# A nanobody against a DUF2508 family protein

The starting design is a nanobody (VHH) that lies against the helices of a DUF2508 family protein from Bacillota, touching them with all three CDR loops and part of its framework.

Target sequence: MLVFGLSQPKNEKEIERKALLKALRQAEHEMDVALSYFHESTDPEIIDHAIYLMEAAKKKYSYFLKKARQENLFTS

Starting nanobody: QVQLVESGGGLVQVGGSLRLSCVVSGSVSNLGPMGWYRQAPGKRREMVADIARSGVTDYAGSVKGRFTISRDNAKKTSYLQMNNVKPEDTGVYYCRLILDDFYWGQGTQVTVSS

Co-folded model of the target and the binder:
């Protein structure tokens, strides 16, 4: 089976796109988890954890979303 | 299969308002971030607004304070409320969904006239 150069540039960009998609969905999941802590708990230590988790998740989300825009990774 | 259908575009006068909708069809759940982008003739497609599943939003500086993005997760729909529109808001508006890939709608034309 012959492998042409057509697949190599697309394959590298596709790997980057997949990694970015995973990172964005993970950050979004972490925001969902933080929200569930706010809704389900009255323990101040758990609520403190949720505050830090939400802040960190928002930063991660914003970073990777900005990266996707800067690197034009929304197109396949 | 996943499809995005935009609606609500059309002609609007400077200073007016318009509401765009984007409905996601298909057997999908737990939709990820949704967003609105626009493309004017001869320009690159640019981000307008983004909203995470959690409700966290982000806006392009040129539309902040005038446009509002929202979503209804039960209806699998995002909305872009465009207020106080300007001529530079003219363009094709595209809905974007992040899921297992990036999905785009076909676009809806918005034309701002004086």
């Amino acid at each position: 089976m012959l492998v042409f150069g057509l697949s190599q540039p697309k394959n590298e960009k596709e790997i980057e796109r997949k990694a970015l998609l995973k990172a964005l969905r993970q950050a979004e999941h972490e925001m969902d988890v933080a929200l569930s802590y706010f809704h389900e708990s009255t323990d101040p230590e758990i609520i403190d954890h949720a505050i830090y988790l939400m802040e960190a998740a928002k930063k991660k989300y914003s970073y990777f979303l900005k990266k996707a825009r800067q690197e034009n990774l929304f197109t396949s | 299969q996943v499809q995005l259908v935009e609606s609500g575009g059309g002609l609007v006068q400077v200073g007016g308002s318009l509401r765009l909708s984007c409905v996601v069809s298909g057997s999908v759940s737990n939709l990820g971030p949704m967003g609105w982008y626009r493309q004017a003739p001869g320009k690159r497609r640019e981000m307008v607004a983004d909203i995470a599943r959690s409700g966290v939003t982000d806006y392009a500086g040129s539309v902040k304070g005038r446009f509002t993005i929202s979503r209804d997760n039960a209806k699998k729909t995002s909305y872009l409320q465009m207020n106080n529109v300007k001529p530079e808001d003219t363009g094709v508006y595209y809905c974007r969904l992040i899921l297992d890939d990036f999905y785009w709608g076909q676009g809806t034309q918005v034309t701002v006239s004086s």

Numbering is sequential along each chain, without an antibody numbering scheme. CDR1 and CDR2 cover target E28, M31, K58 and Y61. CDR3 reaches target R17, L21, L73 and F74, while framework residues meet target R69 and F74.

All structures and changes in binding described here are computed from modelled interfaces, and none is measured. Each mutant is compared with the reference, the best design up to that point. Substitutions are always in the nanobody.

## The loops facing target Y61

What happens with D50F? In CDR2, D50 hydrogen-bonds to target Y61 and lies against target L65.

Result: A large predicted loss, and the mutant has no reliable placement on the target. Phenylalanine cannot make the aspartate's hydrogen bond, and its ring is probably too bulky here.

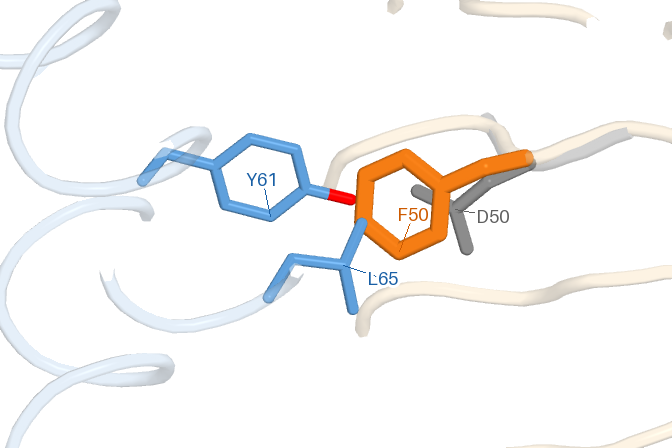
D50F, laid onto the earlier design's pose near target Y61 and L65, with the old side chain gray, the new one orange and target residues blue. Throughout, dashed lines are the polar contacts of just the one model drawn; the text goes by what most predictions agree on, which may be fewer bonds.

How do G32S, P33L and A52I fare together? In CDR1, G32 grazes target R25 and E28, and P33 rests on target E28 and Y61. A52, in CDR2, also touches that tyrosine.

Result: The mutant is expected to be a much weaker binder, and its position is uncertain. Enlarging three residues at once may crowd the interface, but no single substitution can be blamed from this mutant.

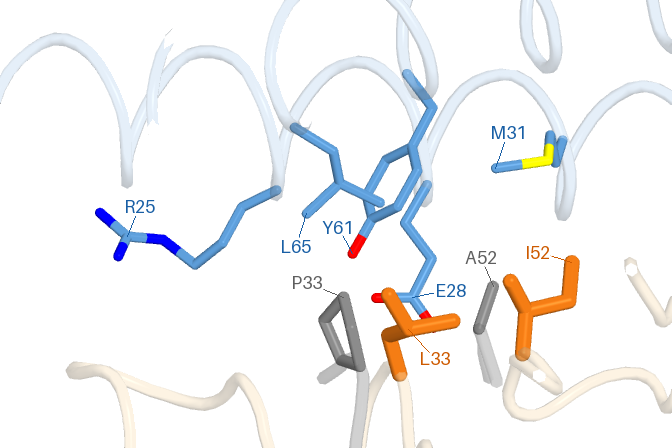
P33L and A52I with target R25, E28, M31, Y61 and L65.

## CDR3 and CDR1 near target R17 to E28

What does F102W do? F102, in CDR3, sits against target R17, L21, L73 and F74.

Result: A predicted gain, and this mutant becomes the reference. W102 contacts target L21 and A68. Nearby, nanobody I98 now meets target L21, and the backbone of nanobody D100 hydrogen-bonds to target K18. The broader ring probably suits this largely hydrophobic patch and may help seat the loop.

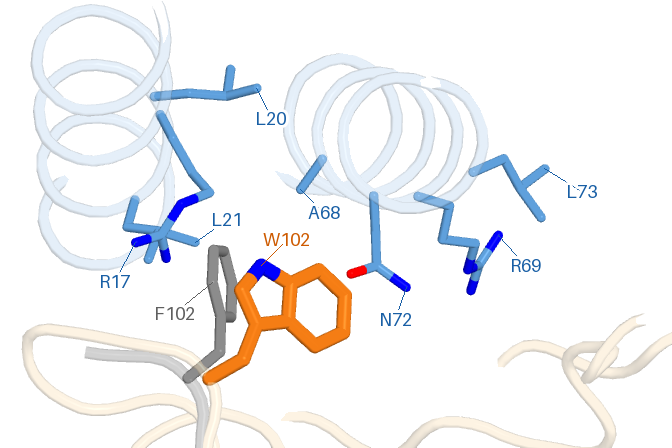
F102W among target R17, L20, L21, A68, R69, N72 and L73.

What follows from L99G? This CDR3 leucine only brushes target R25.

Result: The substitution is predicted to be strongly deleterious. The G99 backbone hydrogen-bonds to target R25, but nanobody N30 loses its own bond to that arginine. Nanobody D50 trades a salt bridge with target R69 for a hydrogen bond to target Y61. The leucine may support a loop shape that flexible glycine holds poorly.

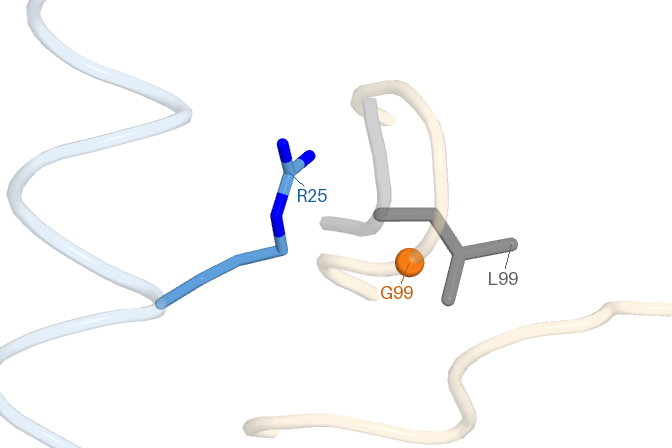
L99G beside target R25.

What about P33L by itself? In the current reference, P33 touches target L24, E28 and Y61.

Result: A large predicted loss, with no dependable binding position. With its neighbours as they are, leucine may not fit the space that compact proline occupies.

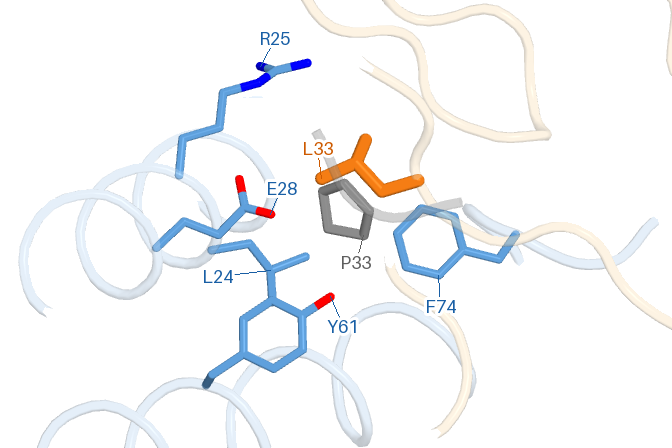
P33L with target L24, R25, E28, Y61 and F74.

How does R96Q compare? R96, at the base of CDR3, touches target F74 in the starting design but has no consistent partner in the reference.

Result: The substitution is predicted to be neutral, and the reference stays. Q96 has no regular partner either, and contacts from nanobody S54 to target M31 and nanobody I98 to target L21 drop away. The positive charge seems to contribute little here.

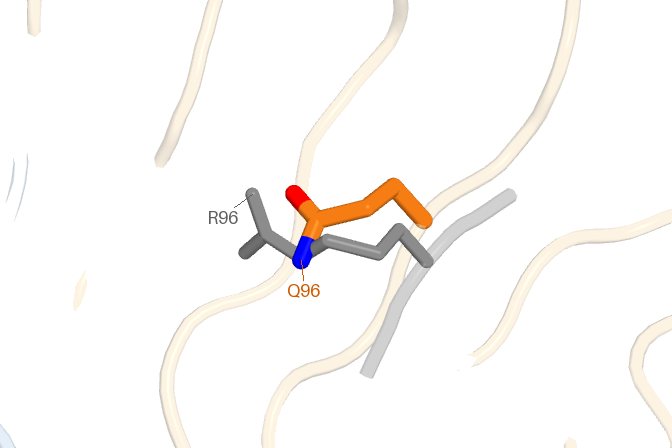
R96Q, with no target residue close enough to be drawn.

What is the effect of G32R? G32 makes only glancing contact with target R25 and E28.

Result: This mutant is expected to be a far weaker binder, and no convincing complex emerges. Although arginine could in principle pair with target E28, the site may lack room for it or need a backbone shape that favors glycine.

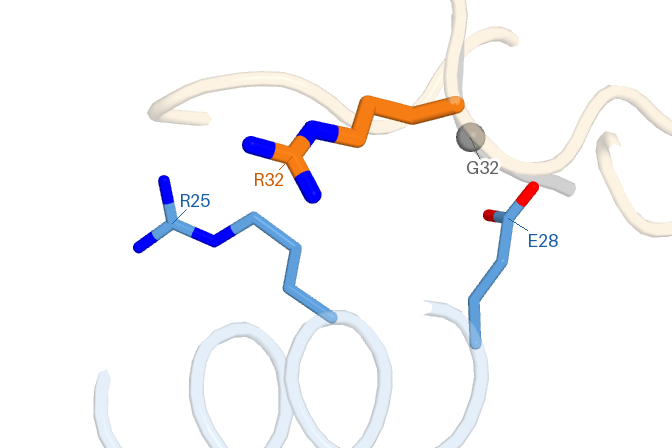
G32R near target R25 and E28.

What comes of combining V56E, I98E and D101T? V56, in CDR2, lies on target M31 and K58. In CDR3, I98 touches target L21, and D101 forms a salt bridge with target R17.

Result: The combination is predicted to be highly deleterious, leaving the docking uncertain. It puts charges at two nonpolar contacts and removes the charge behind a salt bridge. Any of these could be costly, and their effects cannot be separated.

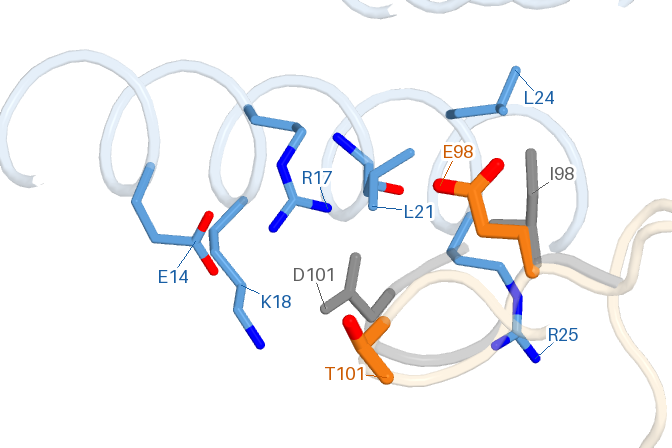
I98E and D101T, laid onto the earlier design's pose near target R17, K18, L21, L24 and R25.

## CDR2 and CDR1 near target E28 and M31

How does R53L fare? R53, in CDR2, lies along target E28, hydrogen-bonds to it through the backbone, and forms a salt bridge with target D32.

Result: The predicted loss is large. L53 keeps both contacts with target E28 but cannot make the salt bridge, and the backbone bond to target R25 passes from nanobody N30 to L31. This acidic patch probably favors a positive partner.

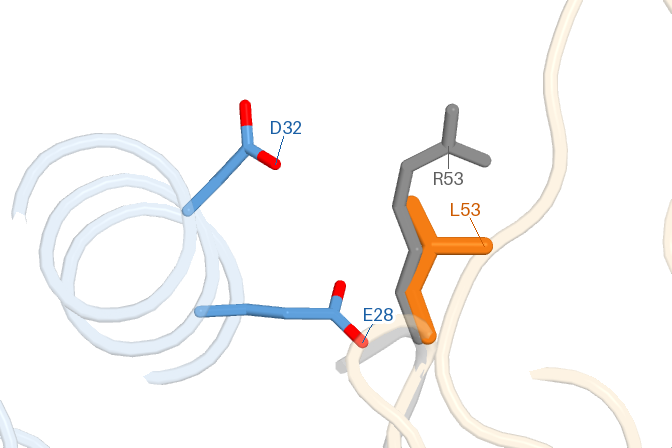
R53L beside target E28 and D32.

What does I51R bring? I51, also in CDR2, has only marginal contact with target Y61.

Result: A much weaker binder is expected, with no trustworthy placement. Interface contacts do not explain this. The isoleucine here usually points into a nanobody's core, where a charge could disturb the loop's support.

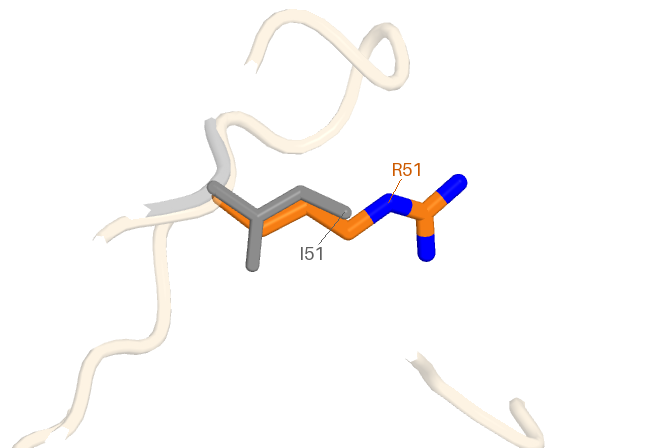
I51R, with no target residue near enough to appear.

And G32Y? The starting point is again the glycine that skims target R25 and E28.

Result: Another large predicted loss, again without a well-defined complex. Tyrosine and arginine differ chemically yet fare alike, which suggests that glycine's small size or backbone freedom is what matters.

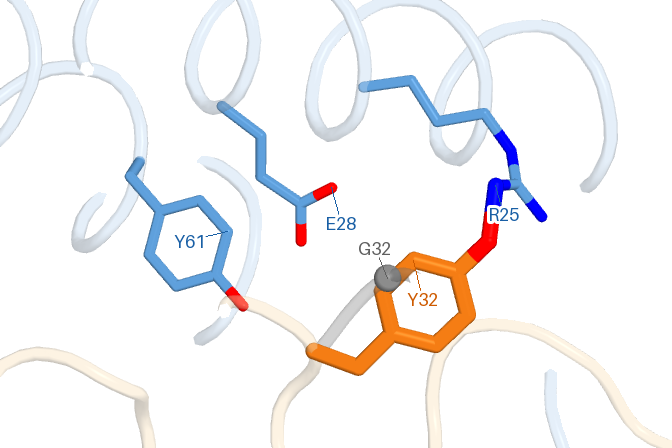
G32Y near target R25, E28 and Y61.

What happens with V56F? The valine rests against target M31 and K58.

Result: The substitution is predicted to be beneficial and joins F102W in the reference. F56 keeps both contacts and also reaches target Y61, while nanobody D50 exchanges its salt bridge with target R69 for a hydrogen bond to that tyrosine. The ring likely covers more of the nonpolar surface offered by the methionine and the lysine's carbon chain.

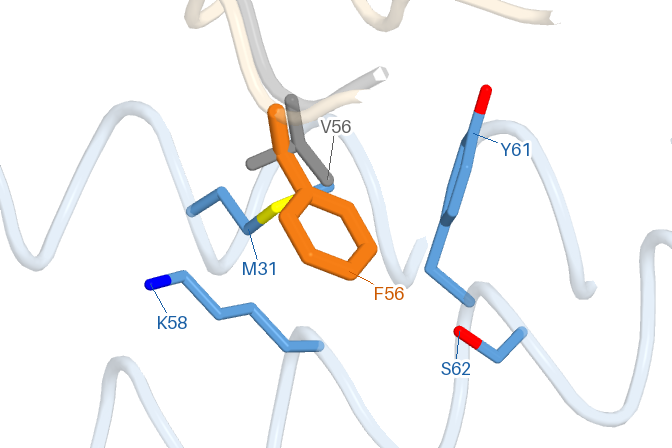
V56F with target M31, K58, Y61 and S62.

## The helix face from target K58 to R69

What does A52R do by itself? The short side chain of A52 touches target Y61.

Result: A predicted loss. R52 still contacts target Y61, but the nanobody shifts. Its framework gains contacts with target L65, N72 and F74, while P33 leaves target L24, F56 leaves target Y61, and N30 loses its bond to target R25. In this setting, the arginine seems to displace the loops without finding a hydrogen-bond partner.

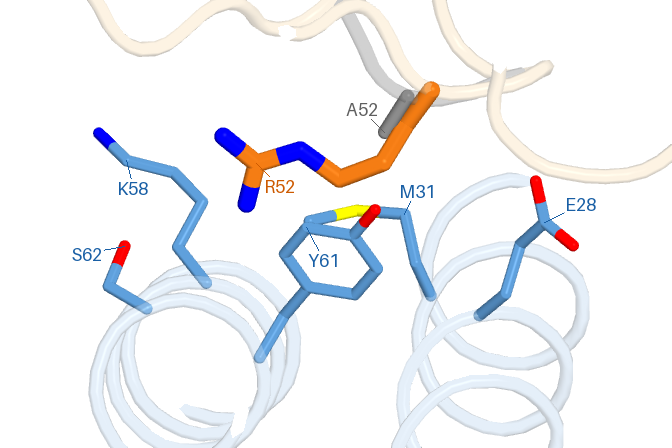
A52R with target E28, M31, K58, Y61 and S62.

How do P33L, A52R and R96Q behave together? In the reference, P33 touches target L24, E28 and Y61, A52 touches target Y61, and R96 grazes target L65.

Result: The mutant is expected to be a stronger binder, and all three substitutions enter the reference. The nanobody moves, placing L33 on target Y61 and L65. R52 lies against target Y61 and S62, hydrogen-bonding to S62 and the backbone of target K58. Q96 only brushes target R69 and F74.

Elsewhere, nanobody D50 leaves target Y61 and L65 to pair again with target R69, and N30 loses its bond to target R25. Nanobody R45 gains contact with target T75, and I98 with target F74. None of the three substitutions gives a predicted gain singly in earlier references, so they probably depend on one another in the new arrangement.

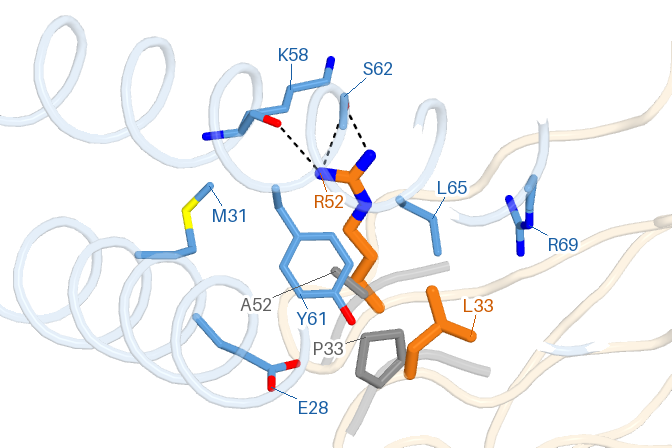
P33L and A52R with target E28, M31, K58, Y61, S62, L65 and R69.

What if L33P restores the proline? L33 now lies across target Y61 and L65.

Result: The reversal is predicted to be strongly deleterious. P33 touches target E28 and Y61 but misses L65. Nanobody Y37 and D50 lose their polar bonds to target R69, and R45 leaves target T75. Leucine therefore matters in this background, probably by holding the shifted arrangement that suits R52.

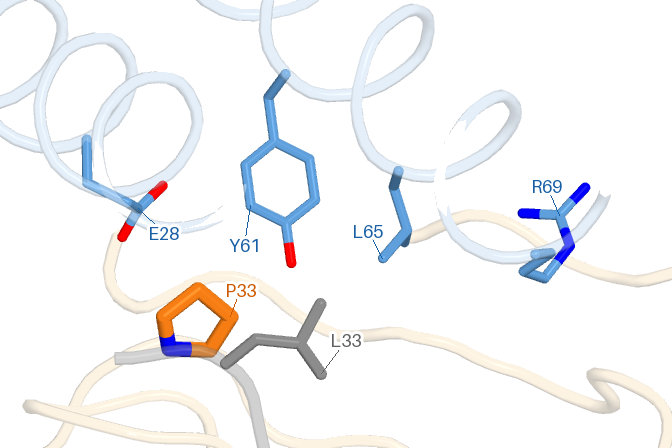
L33P with target E28, Y61, L65 and R69.

How does L33G compare? It replaces the same leucine, with its contacts to target Y61 and L65.

Result: A predicted loss, though smaller than with proline. The G33 backbone hydrogen-bonds to target E28, while nanobody R52 loses its packing against target S62 and R45 leaves target T75. The new bond apparently cannot replace leucine's hydrophobic contact, although glycine may adapt more easily than rigid proline.

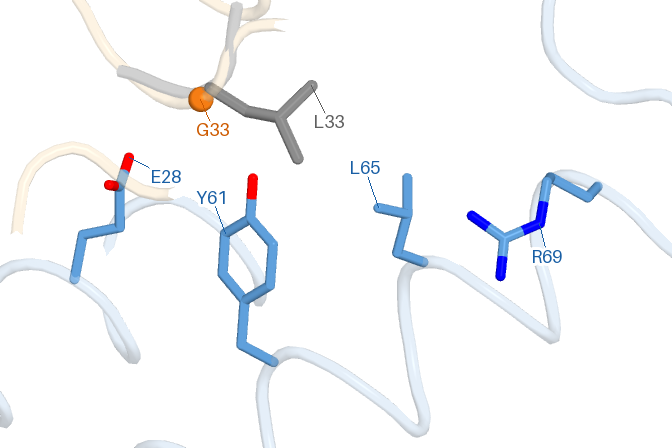
L33G with target E28, Y61, L65 and R69.

What is the effect of R52S? R52 lies against target Y61 and S62 and hydrogen-bonds to target S62 and the K58 backbone.

Result: The mutant is expected to be a much weaker binder. S52 keeps only the contact with target Y61, and nanobody S54 loses touch with target M31. Serine is probably too short to make the bonds that arginine forms when leucine occupies position 33.

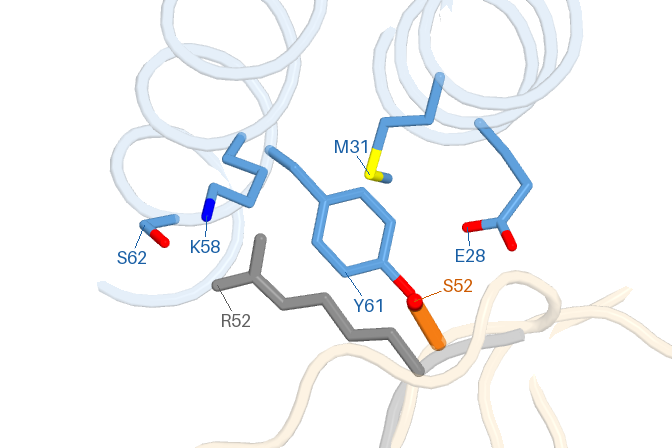
R52S with target E28, M31, K58, Y61 and S62.

## The whole interface

The best design carries P33L, A52R, V56F, R96Q and F102W. It shows a large predicted gain over the start, and its interface is modelled with confidence.

Final nanobody: QVQLVESGGGLVQVGGSLRLSCVVSGSVSNLGLMGWYRQAPGKRREMVADIRRSGFTDYAGSVKGRFTISRDNAKKTSYLQMNNVKPEDTGVYYCQLILDDWYWGQGTQVTVSS

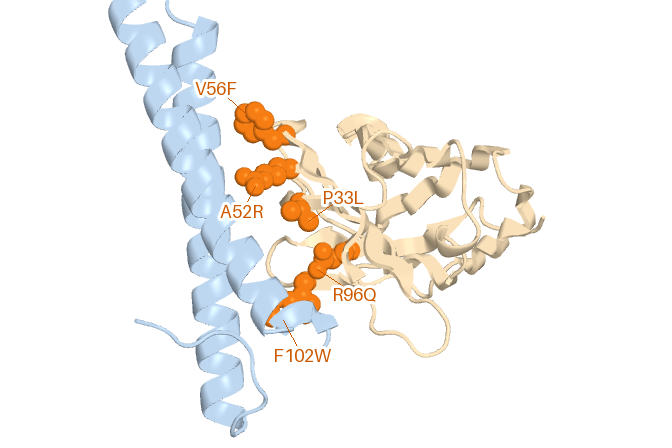
The final complex, with the target pale blue, the nanobody pale orange and side chains that differ from the start as orange spheres.

What does this target want from a binder? The predictions favor large aromatic side chains at two separate patches. In the final complex, nanobody W102 covers target R17, L21, L73 and F74, and F56 covers target M31 and K58. Nanobody I98 and W104 add packing around target F74.

Between these patches, the predictions favor leucine at 33, on target Y61 and L65, together with arginine at 52, bonded to target S62 and the K58 backbone. They are best kept as a pair, since each gives a predicted loss when introduced without the other. Glutamine at 96 accompanies them, with no demonstrated benefit of its own.

The favored designs also match the target's charges: nanobody R53 meets target E28 and D32, D50 meets target R69, and D101 meets target R17, though that last pairing is never tested alone. The predictions argue against leucine at 53, phenylalanine at 50, bulky side chains at 32, arginine at 51 and glycine at 99. Those last three positions hardly touch the target, but probably shape the loops that do.